Engineer: The target is a bacterial peptide deformylase: MRVIKYGNPILRMKAKRVEKVDHRIRQLVNEMIEIMRDEEGIGLAAPQVAESISLLVVDHSLIEEDGEPSAYLNPEILAAEGESVFEEGCLSIPDVREDVKRPEVISVRYEDIDGNIHEKKVDGLLARVLQHEIDHLNGILFVDRISPVKKKMIQKKLKQIAAEEREAMAQVA

The starting design is a minibinder of 65 residues: FRLPSSVIRFVRELLAMYKASGSKDEEIKREVYELIDEVYEAFGDGRFDQRFKDEVLRKLKELLR

A model of the two together, with the target as the first chain:
């Protein structure tokens, strides 16, 4: 399992809803958590590991008291308020970091791996990570949310990453 | 979502120190996570340097005394 990079078409797809949490989904969650931690990430979405399904993981142990790496299935932002600016990076876009403006507080609904439905109001780093990862489930990358000037400044780097991803795709064939 | 490795490794170091202390005090645990929030905030504000890291470590050591 590898992290899919910018330029790969799967990152632009709308992820399909997860209808059932079976053995395959549970195994995928565990593998995603492993690679997220190995890559020193705080969040990872299933499209980033070549699975176009509505599933993301977050390492809560780095964010909150008693937190453990956890899965969010079929997450949906119900409401958003405020705004903040925070420098983001993405495992799929190596060596690119830019300030992104997003709502400061969100209300999110999601399912866990036991089938329980949650609705929570979150802020801070968790809200930032969830918005970033939910964007992946909608085919949106953080570089889509930066100013046109900033986008232009990183364009050469993005083309380089896409070329390397194209080569990686050819080798897996 | 990724932060620079220096940030994540520092947060992991703080958590490792807290776990090694064996503390079961809920107020100390809450304060440790407040320090972690300060780390993320300092990173976002461009204040995550060696002086800041030294200050956080000093505060953590005092908390775990």

What does the site look like?

Analyst: The binder's N-terminal loop puts F1 in a pocket lined by target residues including I42, F86, L125, V129 and H132. Its first helix passes target E40, while its second runs from the target's acidic E64 to D66 loop, past L62, to the strand carrying F86 and E87. All structures and outcomes here are computed, and none is confirmed by experiment. Each candidate is compared with the parent, the best design so far, and replaces it only by improving on it.

Engineer: Tell me if S5I with R12G compromises binding.

Analyst: Yes, predicted binding is compromised. In the first helix, isoleucine cannot make serine's hydrogen bond to target E40, and binder R9 loses its salt bridge to that glutamate. Glycine removes a positive charge near target R37 but may also loosen the helix. Either substitution could be responsible.

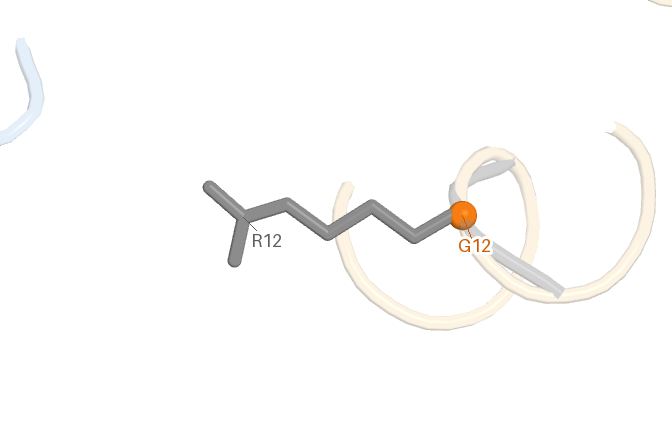
R12G with the old binder laid onto the new pose, the old side chain gray and the new orange; target residues, blue in close-ups, are too distant to appear. Throughout, dashed lines are the polar contacts of just the one model drawn; the text follows the consensus of the predictions, so the two can differ.

Engineer: Does R2Y with L3F strengthen the binder's hold?

Analyst: No, modelled binding gets far weaker. In the N-terminal loop, tyrosine keeps the backbone hydrogen bonds to target G89 and R97 but loses contact with E40. The new phenylalanine reaches target L125 while binder F1 loses it, so the added bulk may disturb F1's fit.

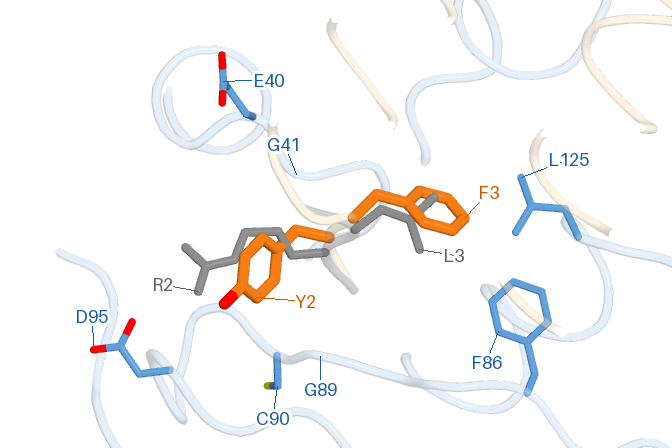
R2Y and L3F, with target residues including E40, F86, G89 and L125.

Engineer: For the R2Q and R9H candidate, which way does binding move?

Analyst: Neither way, in the prediction. Glutamine keeps the backbone bonds to target G89 and R97 and still rests against L91. Histidine gives up the salt bridge to target E40, which suggests that this charge pair is dispensable here.

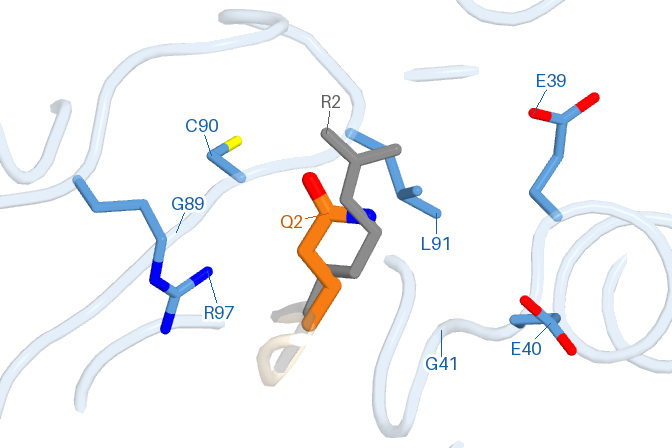
R2Q, with target residues including E40, G89, L91 and R97.

Engineer: Tell me if R2H with L3Q harms binding.

Analyst: Yes, predicted binding suffers severely. In the parent, R2 bonds through its backbone to target G89, and L3 lies against target I42 and F86. The candidate cannot be placed reliably, so its contacts are unknown. A polar glutamine may suit that greasy patch poorly, though its effect is not isolated.

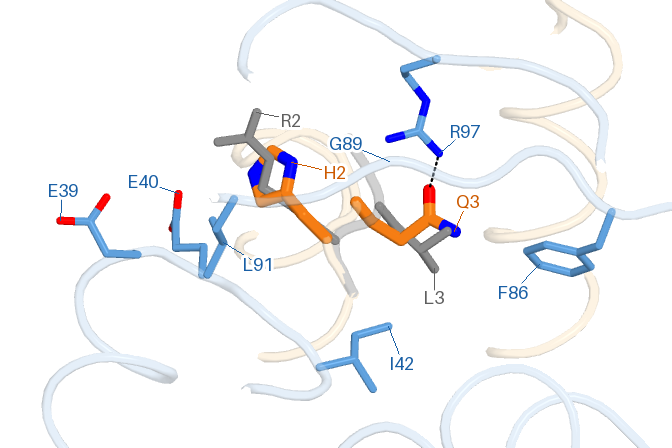
R2H and L3Q, with target residues including I42, F86, G89 and L91.

Engineer: Does L15F with Y40L tighten the hold?

Analyst: No, computed binding stays roughly where it was. In the second helix, leucine keeps contact with target L125 but loses tyrosine's hydrogen bond to the target L62 backbone. In the first, position 15 goes from grazing the target to lying against its L62, E64 and E65, and binder R12 gains a salt bridge to target D59. Gains and losses may cancel.

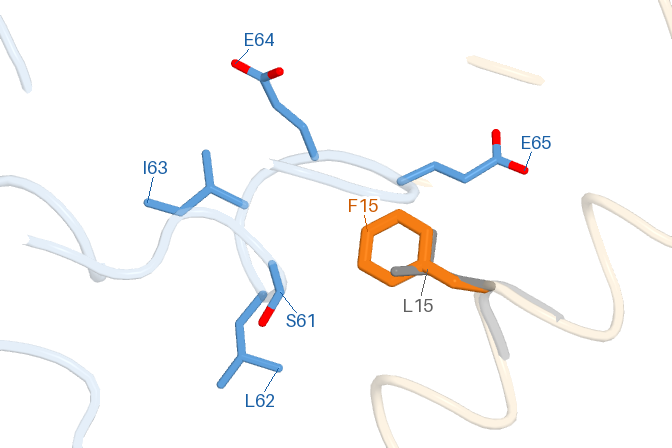
L15F beside target S61 through E65, with the old binder laid onto the new pose.

Engineer: For R2Q with L15P, indicate the direction of any change.

Analyst: Upward: predicted binding improves, and this candidate becomes the parent. Glutamine drops arginine's contact with target E40 while keeping those with G89, L91 and R97. Proline makes no lasting target contact, but nearby binder R12 now meets target L62. Proline may reshape the first helix, though the contacts explain little and neither substitution can take sole credit.

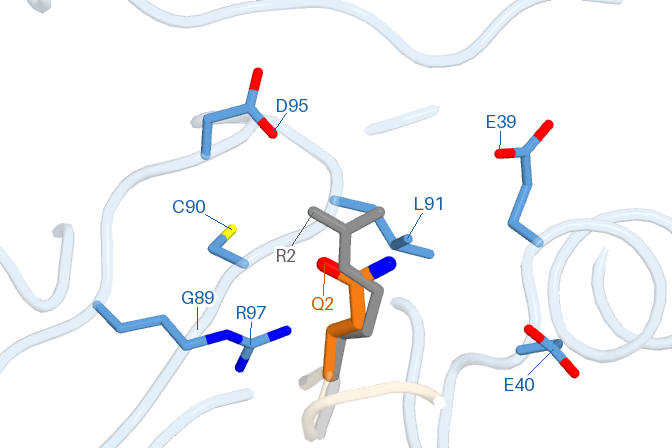
R2Q, with target residues including E40, G89, C90, L91 and R97.

Engineer: Tell me if R9K with E26L compromises binding.

Analyst: No, modelled binding is intact, though no better. Lysine loses the salt bridge to target E40, while leucine removes a second-helix negative charge near target E65. Neither new residue holds a target contact, so the effects may be small or offsetting.

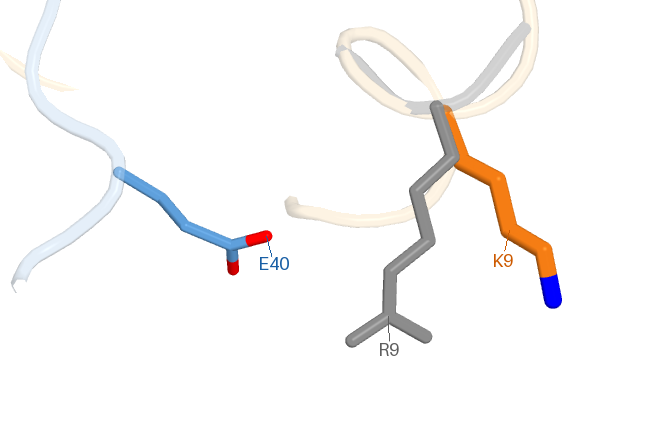
R9K, with target E40.

Engineer: Does Y40V alone strengthen binding?

Analyst: No, it is predicted to get far weaker. Valine touches target F86 and L125 but cannot make tyrosine's hydrogen bond to the L62 backbone, and binder I8 also loses target L62. A short, branched side chain seems unable to support that side of the interface.

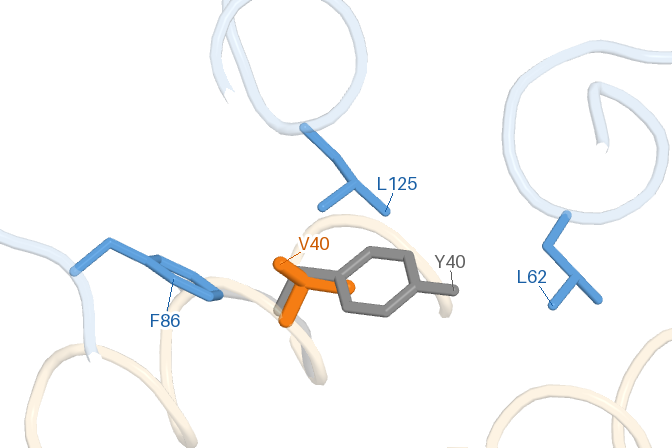
Y40V, with target L62, F86 and L125.

Engineer: Which direction does binding take with F43P?

Analyst: Steeply downward, by the prediction. The parent's phenylalanine, in the second helix, lies against target F86 and E87, but the candidate has no dependable placement. Proline lacks a backbone NH and restricts the chain, so it may distort this part of the helix.

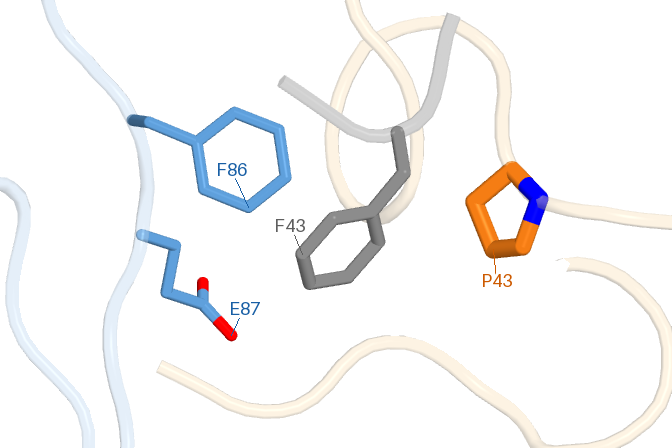
F43P beside target F86 and E87, with the variant laid onto the earlier design's pose.

Engineer: Tell me if D37A with Y40V hurts binding.

Analyst: Yes, computed binding is weaker. Alanine loses a glancing contact with target I63, and valine again forfeits the bond to target L62. Binder S5 and R9 also let go of target E40. The drop is smaller than with Y40V alone, so alanine may soften it, though the contacts do not show how.

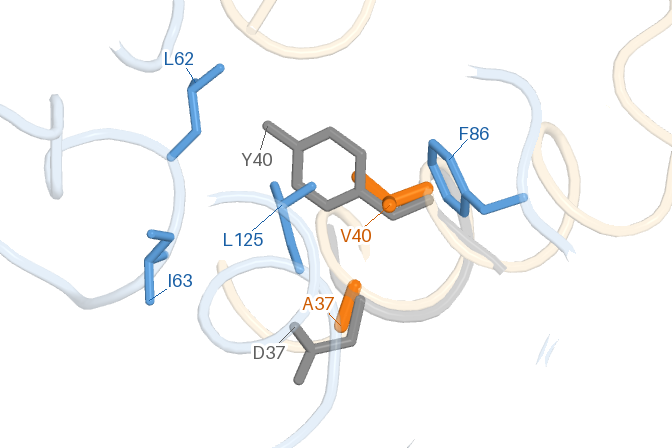
Y40V and D37A, with target L62, I63, F86 and L125.

Engineer: Does Y40M improve the hold on the target?

Analyst: No, predicted binding gets much weaker. Methionine still touches target L125 but lacks the hydroxyl that bonds to L62. Binder F1 loses target L125, and binder R12 loses target L62. Hydrophobic contact alone seems insufficient in this parent; leucine's earlier tolerance came alongside L15F, which may have compensated.

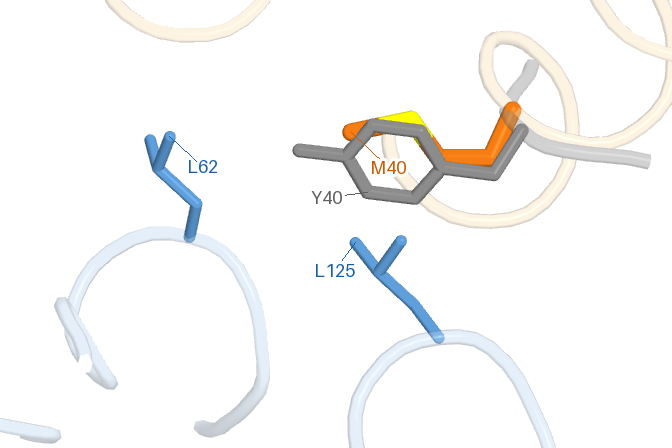
Y40M, with target L62 and L125.

Engineer: For F43A, indicate any shift in binding.

Analyst: No shift is predicted. Alanine gives up the ring's contact with target F86 and only brushes E87, while binder G44 gains a backbone hydrogen bond to that glutamate. The ring appears replaceable, which points to backbone disruption as proline's problem.

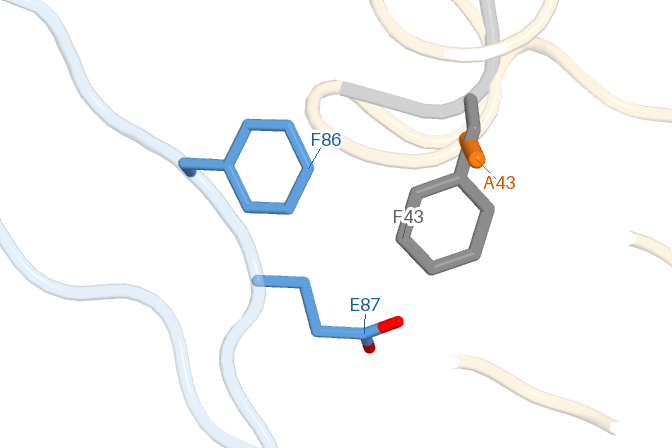
F43A, with target F86 and E87.

Engineer: Tell me if F1H with L3D compromises binding.

Analyst: Yes, modelled binding falls sharply. The parent's F1 fills the pocket, with L3 beside it against target I42 and F86. No trustworthy pose emerges for the candidate. A polar ring and a carboxylate probably suit those nonpolar surfaces badly, but their effects cannot be separated.

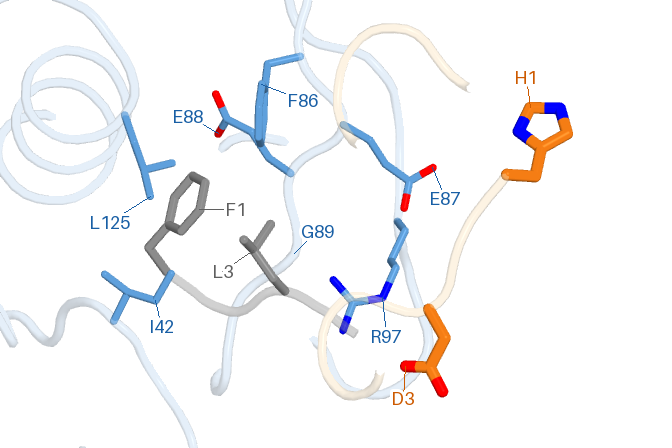
F1H and L3D near target I42, F86, E88 and L125, with the variant laid onto the earlier design's pose.

Engineer: Does R12L strengthen binding?

Analyst: No, expected binding stays about level. Leucine preserves the contact with target L62 and removes the like charge near target R37, but the salt bridges from binder R12 and R9 to target E40 disappear. Relieved repulsion may balance lost attraction, or both may matter little.

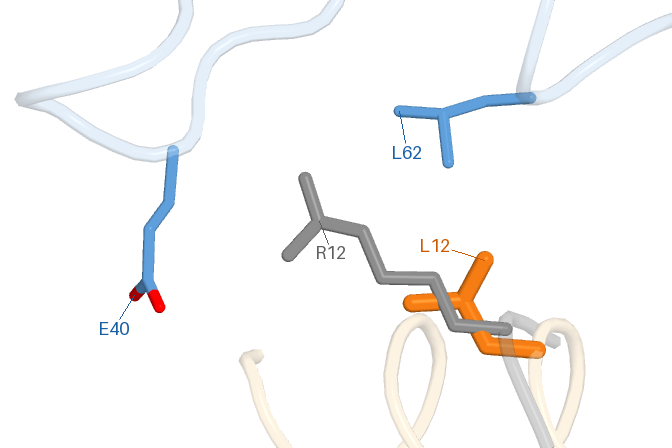
R12L, with target E40 and L62.

Engineer: For G44N, which way does binding go?

Analyst: Upward: predicted binding improves, and the substitution joins the parent. Glycine, in the second helix, only skims target F86. Asparagine lies against that ring and hydrogen-bonds to the backbone of target V85 and E87. Its amide seems well suited to the strand's available backbone groups.

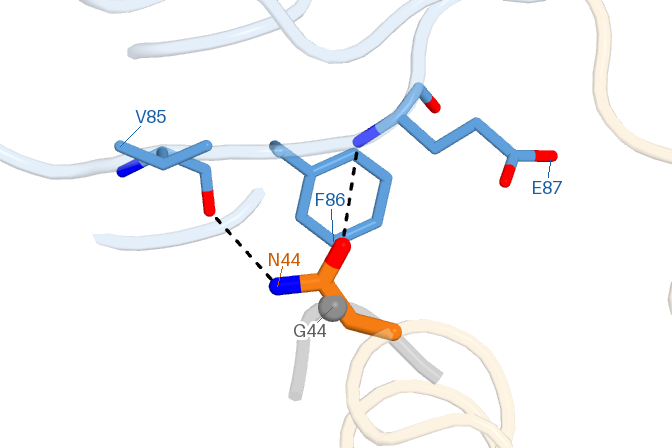
G44N, with target V85, F86 and E87.

Engineer: Tell me if E26Q weakens binding.

Analyst: No, computed binding is essentially unchanged. Glutamine removes the negative charge near target E65 and makes only a marginal contact there. That repulsion apparently costs little, perhaps because water screens it.

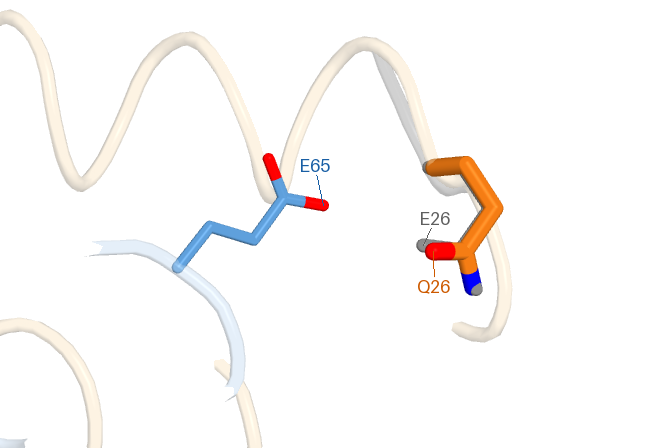
E26Q, with target E65.

Engineer: Does Q2R with R9N strengthen the hold?

Analyst: No, predicted binding gets weaker. The restored arginine forms a salt bridge with target E40 but loses target C90, while position 9 trades its salt bridge to E40 for a hydrogen bond. Binder R12 loses its own bridge, and binder I8 leaves target L62. The first helix may sit less well, through either substitution.

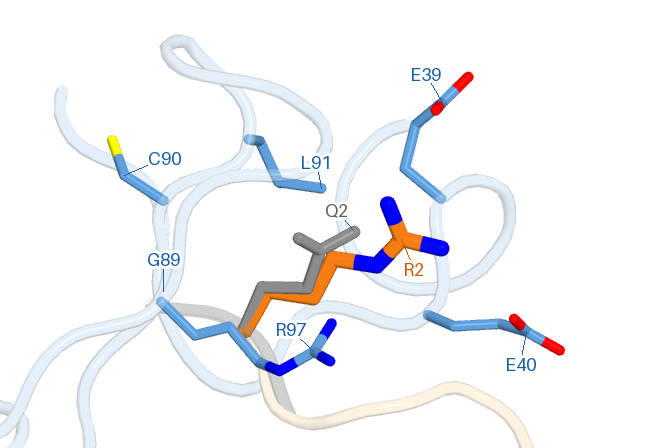
Q2R, with target residues including E40, G89, C90 and L91.

Engineer: For E26P with Y40H, indicate the direction of any change.

Analyst: Downward: modelled binding deteriorates greatly. Proline leaves position 26 without a lasting target contact. Histidine keeps both the bond to target L62 and the contact with L125, yet binder F1, I8 and R12 lose contacts with target L125, L62 and E40, respectively. Proline may distort the second helix, or the smaller ring may fit differently. Keeping that hydrogen bond is evidently no guarantee.

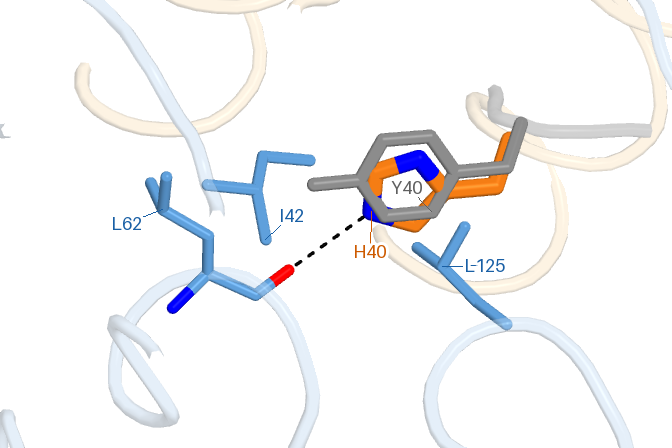
Y40H, with target I42, L62 and L125.

Engineer: Tell me if F1Y with L3Y compromises binding.

Analyst: Yes, the predicted loss is large. Binder Y1 keeps its backbone bonds and adds a hydrogen bond to the target E87 backbone, but loses target I42, F86 and L125. Binder Y3 also leaves I42 and F86, touching target L125 instead. The new polar bond probably cannot repay the lost hydrophobic fit, though neither tyrosine is tested alone.

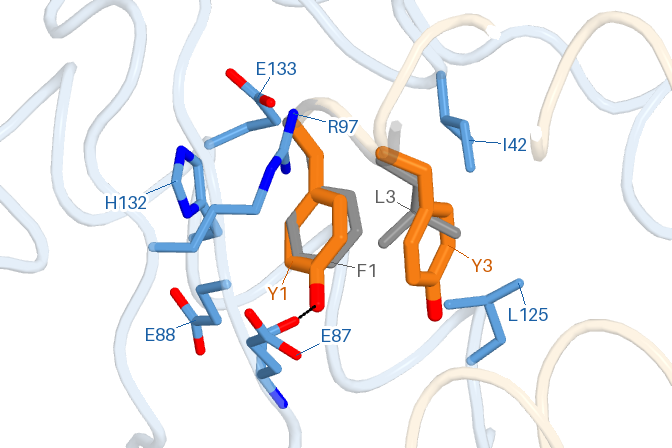
F1Y and L3Y, with target residues including I42, E87, L125 and H132.

Engineer: Which design comes out best overall?

Analyst: The one carrying R2Q, L15P and G44N. It has a confidently modelled interface and is predicted to bind far better than the start: FQLPSSVIRFVRELPAMYKASGSKDEEIKREVYELIDEVYEAFNDGRFDQRFKDEVLRKLKELLR

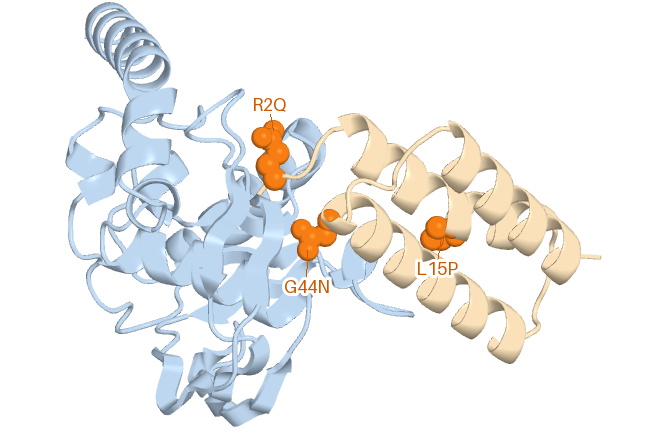
The whole final complex, with the target pale blue, the binder pale orange and the side chains that differ from the start as orange spheres.

Engineer: What does this target want from a binder?

Analyst: The predictions favor an N-terminal loop with phenylalanine at position 1 in the pocket and leucine at 3 against target I42 and F86, secured by backbone hydrogen bonds to target I42, G43, G89 and E133. Glutamine suits binder position 2, although its gain appears only together with P15.

On the second helix, they favor tyrosine at 40, spanning target L125 and the L62 backbone, and asparagine at 44, bonding to the backbone of target V85 and E87. G44N is the only substitution that improves on its parent alone. Binder position 43 accepts alanine as well as phenylalanine, and the charges at binder 9, 12 and 26 each look negotiable despite the acidic target surface.

They disfavor polar or bulkier replacements at binder 1 and 3, although that evidence comes entirely from paired substitutions. They also argue against valine or methionine at 40, and against proline in the second helix, clearly at 43 and possibly at 26.